# Side-chain swaps in a minibinder against a DUF5348 protein

The target is a DUF5348 domain-containing protein from Bacillales.

Target sequence: MKLVEDTVESYRKAGSTIKRLLKEMDELMDNINIFNLDAEDVQRYFTLYKAKLGLEEAYTSIVDLSKEIQIEGYLRKNSRDRYELNSFELTSGAFLDLWQEDLEMKEGGYYKLCRIEHRGTDYYCVEMPEVNLEGLKARYRVSLL

Starting binder: GRAEKLATIARLTDEIKAAHAEVKALERTGDLSEPNYKRRESLADTMVSHHNTISELQRQLAQ

The two are predicted to dock like this:
Amino acid sequence: MKLVEDTVESYRKAGSTIKRLLKEMDELMDNINIFNLDAEDVQRYFTLYKAKLGLEEAYTSIVDLSKEIQIEGYLRKNSRDRYELNSFELTSGAFLDLWQEDLEMKEGGYYKLCRIEHRGTDYYCVEMPEVNLEGLKARYRVSLL
Amino acid sequence: GRAEKLATIARLTDEIKAAHAEVKALERTGDLSEPNYKRRESLADTMVSHHNTISELQRQLAQ
């Protein structure tokens, strides 16, 4: 009964390796002056840069998997028109687990990973823009990587 | 004409420099979020396109 847990642990190790590779790629690429390259080497440089962006995307997915729950409570808008979770004020781009009641289930619901953004006049959940954040049960995750 | 091609090369080179500076600024934030890397991807695509245009213009000027 550990196959998923073993897989998660393997991905956490891969995440650490990816983070180290990203640092190495940054160092190598910072030593290259793109304005001194011929046409072929510019093409190679940007191909490598796009490969690095792919690794950043993979790293972000692994970090989301590895986050631990730190704060749990109910979202409340404060006097600055910002949302708080247990006195922790959220910023635009924050990732939360938002509780969704399952109307077809007799008991409970589930937490859905969501991103909170500020656009226009208020904060909203990107994945569920129609949902009212005030009073919504939520968990704020902390990255361990 | 030759003068027009040289002016275009200079303009596109300046645009590559500006895009490169924005990429470096975004990297310095340490932000690995999707909006950040999507912006950097867009800037990289622009720089590749401009470089290809510059290379073609330089080839034409060498004729």

All structures and outcomes here are computed rather than measured, so real binding may differ.

## The polar patch around target Y49 and E56

The first step is Y37R, on the binder's second helix, where the tyrosine rests against target E57. The modelled interaction gets much stronger, and this becomes the current lead. The arginine lies along target L53, E56 and E57 and hydrogen-bonds to T60, which loses its bond to the backbone of binder L32. A long, positive side chain probably suits the two neighbouring glutamates.

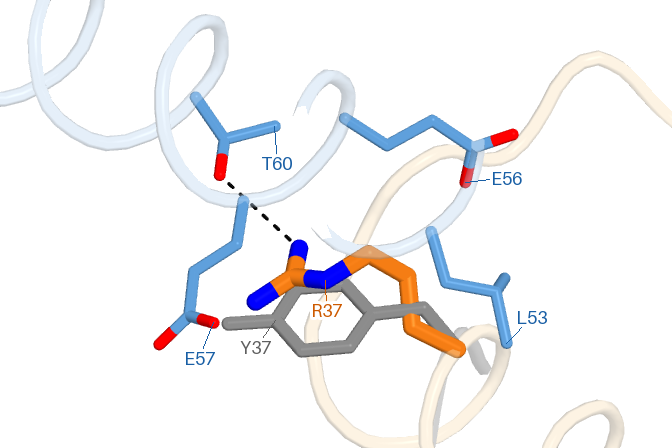
Y37R, with the old side chain in gray, the new one in orange, and target L53, E56, E57 and T60 in blue. Dashes in these pictures mark polar contacts in a single prediction; only those that persist from model to model count as bonds in the text.

On the first helix, E27Y replaces a glutamate that salt-bridges to target K52 and both touches and hydrogen-bonds to Y49, though it sits near the acidic D26 and D30. The variant is far inferior by the score and is dropped. It cannot be placed reliably on the target, so I can only infer that the glutamate's bonds outweigh the nearby repulsion, or that a ring does not fit.

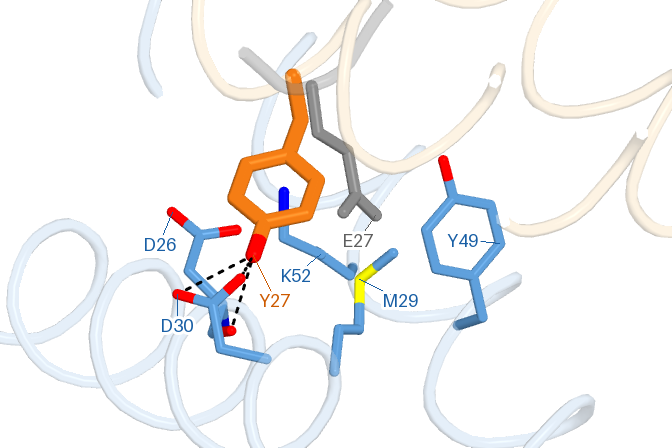
E27Y beside target D26, D30, Y49 and K52.

R40V changes a second-helix arginine that lies against target Y49, hydrogen-bonds to it and pairs with E56, close to the positive K52. Here the modelled interaction weakens sharply, leaving no trustworthy binding geometry. Valine can make neither polar bond, which may be the reason.

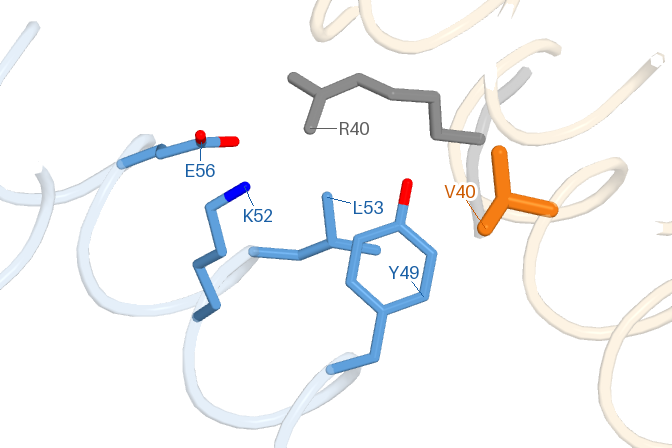
R40V with target Y49, K52, L53 and E56.

R40W puts a large ring in place of that same link to target Y49 and E56. It too is far inferior by the score, and the current lead keeps R40. Again the placement is uncertain. With both a small and a large hydrophobic residue faring badly, the position seems to need arginine's charge and reach.

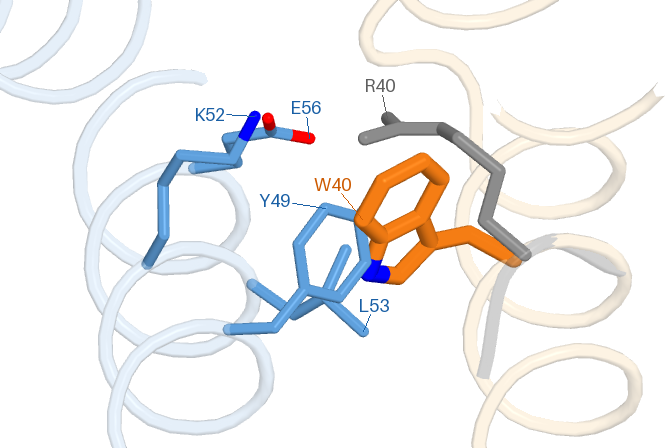
R40W laid onto the earlier design's pose, with target Y49, K52, L53 and E56.

## The binder's loop and the surface around target F35 and V42

I16Y/L32V/N52S alters separate parts of the binder: I16 on the first helix touches target F35, L32 in the loop touches target E56 and Y59, and N52 on the second helix has no consistent partner. The combination is inferior by the score and is not kept. Y16 reaches target I34 as well as F35, V32 retains only E56, and S52 still has no regular contact. Losing target Y59 is a plausible cost, but the swaps cannot be judged separately.

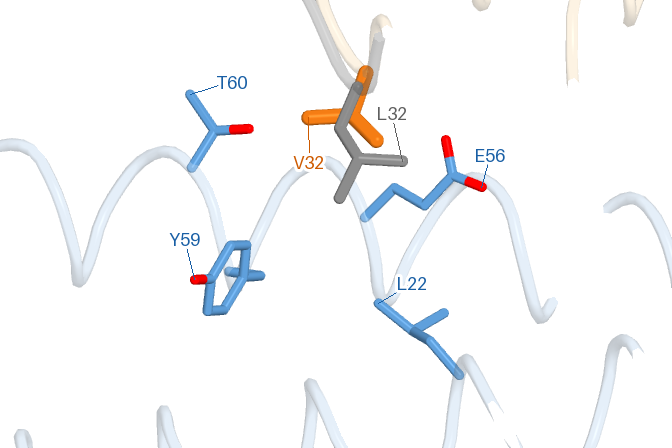
L32V among target L22, E56, Y59 and T60.

Further along the second helix, S55F replaces a serine that only grazes target A39. The modelled interaction gets stronger, so F55 joins R37 in the current lead. The ring settles against target D38, A39 and V42, probably burying surface that serine is too short to cover.

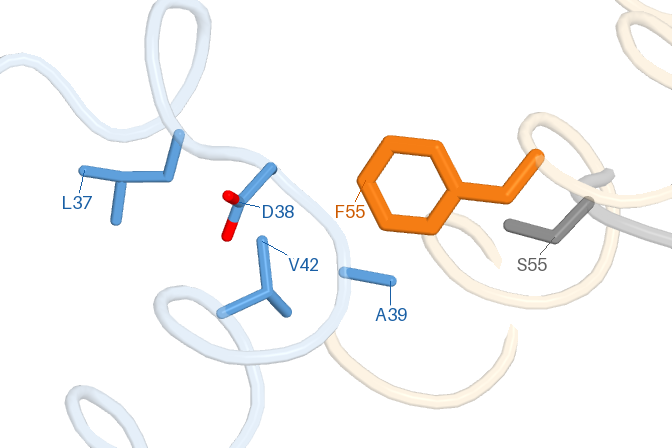
S55F beside target L37, D38, A39 and V42.

Next is T13M/I16N/H51F. On the first helix, T13 brushes target F35 and I16 leans on it, while H51 on the second touches target V42. This variant is superior by the score, and all three swaps are carried forward. Binder M13 and N16 both contact target F35, as H20 now does, while binder L32 loses a contact with target T60. F51 nestles among target I34, F35, V42 and F46. Filling that hydrophobic cluster is an appealing explanation, although no variant isolates it.

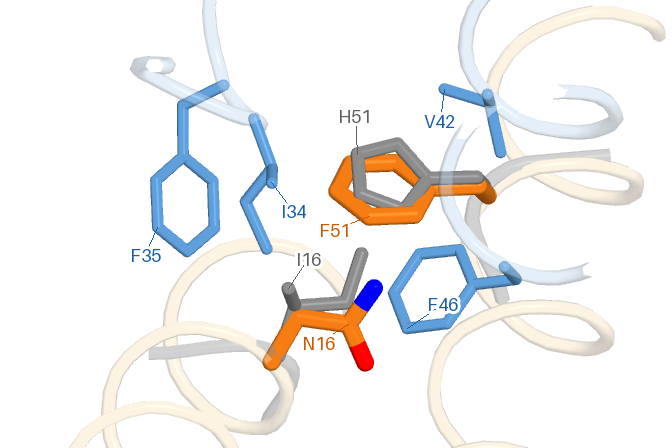
H51F and I16N with target I34, F35, V42 and F46.

V48Y enlarges a second-helix residue that sits on target F46. The score is essentially unchanged, and valine stays. The tyrosine adds target V42 and Q43, and binder A44 now meets target Y49, so a wider footprint is not automatically a better one.

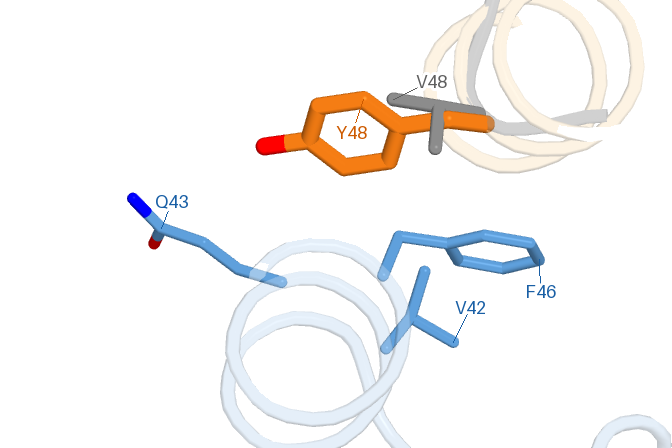
V48Y with target V42, Q43 and F46, the old binder laid onto the new pose.

K17T shortens a first-helix lysine lying against target F35. The modelled interaction is about as strong as before, and the swap is not adopted. Threonine hardly reaches F35; elsewhere, target T60 regains contact with binder L32 and loses its hydrogen bond to R37. Perhaps the other side chains around F35 already cover it well enough.

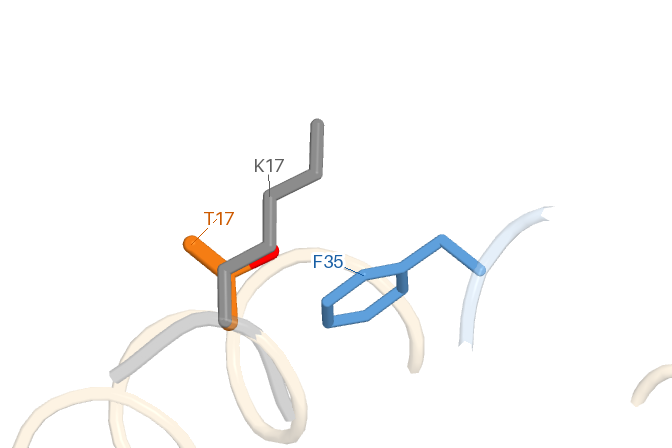
K17T next to target F35.

A turn along the helix, H20L replaces a histidine touching target I34 and F35. It scores level with the current lead, which stands. Leucine keeps only I34, suggesting that this position's contact with F35 is dispensable.

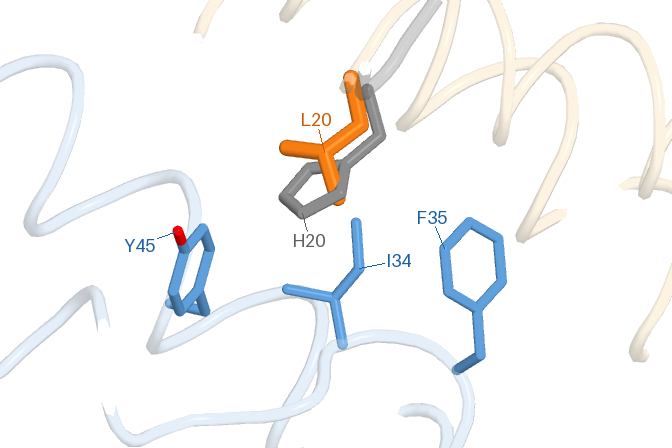
H20L with target I34, F35 and Y45.

## The periphery and the edge by target I34

Q58K adds a positive charge near the end of the second helix, where the glutamine makes no lasting contact with the target. The score barely moves, and Q58 is retained. Lysine finds no partner either, which probably explains the indifference.

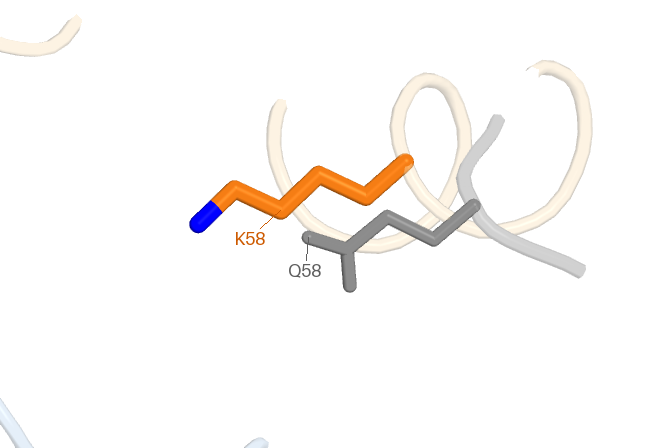
Q58K, with no target residue near enough to draw.

H20Y offers target I34 and F35 a larger ring than the histidine that touches them. The modelled interaction gets neither appreciably stronger nor weaker, so the current lead holds. Tyrosine keeps both contacts, while binder N16 slips off target F35 and R37 loses its hydrogen bond to target T60. As with K17T, that bond goes without evident cost, so it is unlikely to be arginine's main advantage.

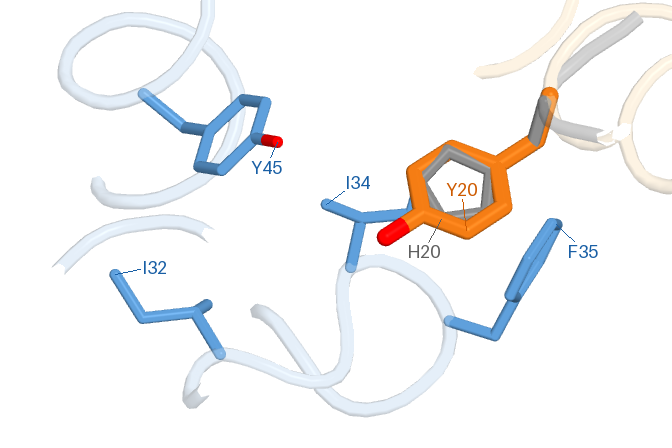
H20Y beside target I32, I34, F35 and Y45.

## The salt bridges and their hydrophobic neighbours

K24A/R37N/R40Q removes three positive charges from the binder. K24 pairs with target D30; R37 runs along target L53, E56 and E57 and bonds to T60; R40 touches target L53 and bonds to Y49 and E56. The result is far inferior by the score and is set aside. No dependable complex emerges, so there are no new contacts to read. Lost charge complementarity is the likely cause, though the earlier R40 swaps suggest that this position alone might account for it.

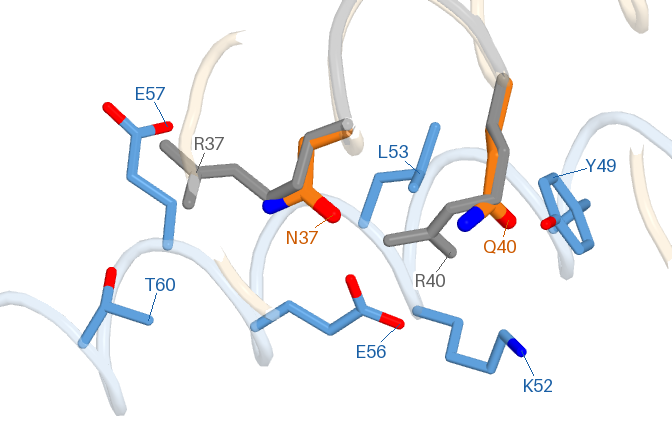
R37N and R40Q laid onto the earlier design's pose, with target Y49, K52, L53, E56, E57 and T60.

V48L lengthens the binder's aliphatic contact with target F46. The two designs are comparable by the score, and V48 remains. Leucine adds target Q43, binder A44 meets target Y49, and binder E27 is no longer close to target D26. These changes look favorable, so the contacts do not explain the flat result.

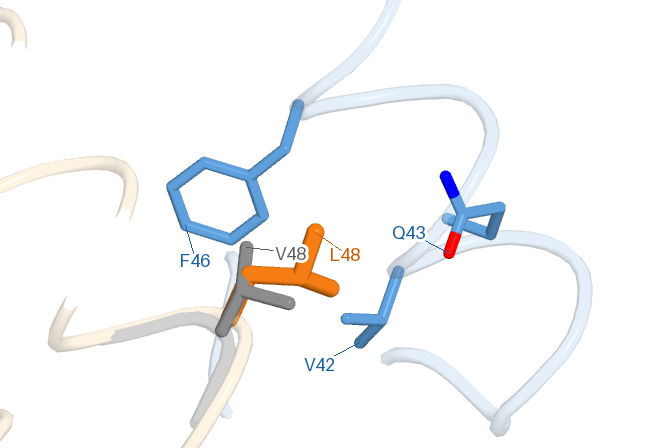
V48L with target V42, Q43 and F46.

On the second helix, D45Y replaces an aspartate that salt-bridges to target K50. The modelled interaction holds about steady, and the swap is left out. The tyrosine only skims K50, and binder E41 also loses its packing and salt bridge with that lysine. These ion pairs seem to contribute little, perhaps because water competes for them.

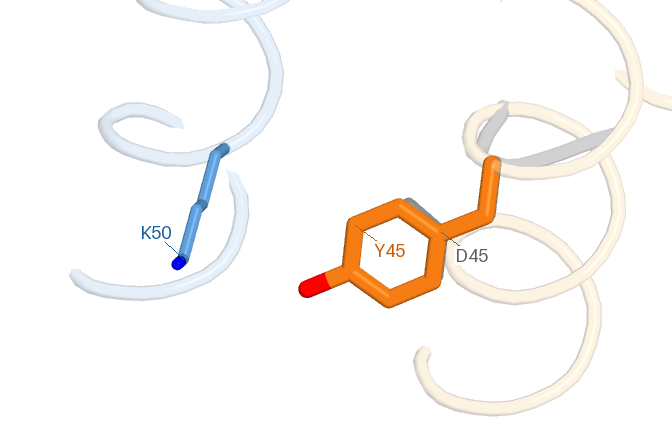
D45Y next to target K50.

H20F sets a purely hydrophobic ring where histidine meets target I34 and F35. By the score it is neither superior nor inferior, and histidine stays. Phenylalanine touches the same two residues. Every side chain tried here reaches target I34, which may be all the position has to offer.

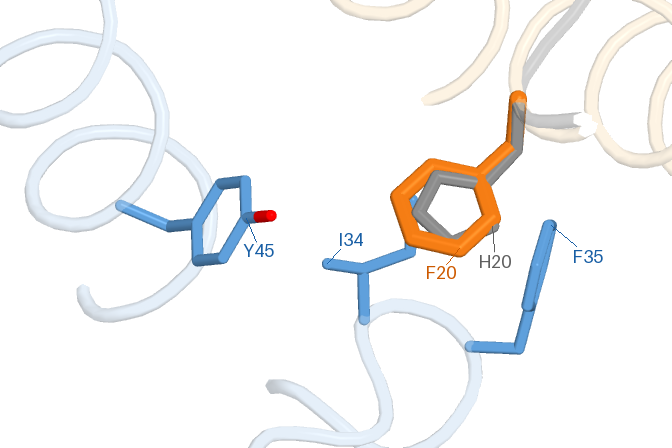
H20F with target I34, F35 and Y45, the old binder laid onto the new pose.

## The interface as a whole

The best design of the series carries T13M/I16N/Y37R/H51F/S55F. It is far superior to the start by the score, and its interface is predicted with confidence.

Final binder: GRAEKLATIARLMDENKAAHAEVKALERTGDLSEPNRKRRESLADTMVSHFNTIFELQRQLAQ

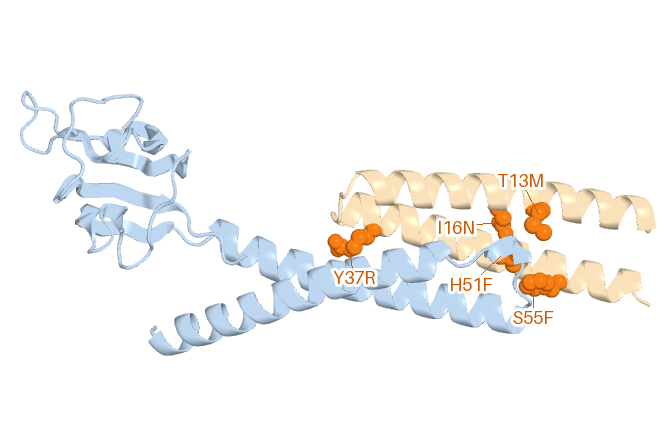
The final complex, with the target in pale blue, the binder in pale orange and side chains that differ from the start as orange spheres.

At the polar patch, the predictions favor long, charged side chains on the binder: arginine at 37 beside target E56 and E57, arginine at 40 linking target Y49 and E56, and glutamate at 27 linking target Y49 and K52. At the hydrophobic patch, they favor phenylalanine at 55 against target A39 and V42. They also favor binder F51, M13 and N16 as a set around target F35, with F51 extending to I34, V42 and F46.

Binder positions 17, 20, 45, 48 and 58 tolerate the swaps tried without gaining from them. The changes to avoid, on these predictions, are a hydrophobic residue at 40, tyrosine at 27, and removing the positive charges at 24, 37 and 40 together. Keeping leucine at 32 against target Y59 also seems prudent, though the evidence comes only from a combined swap.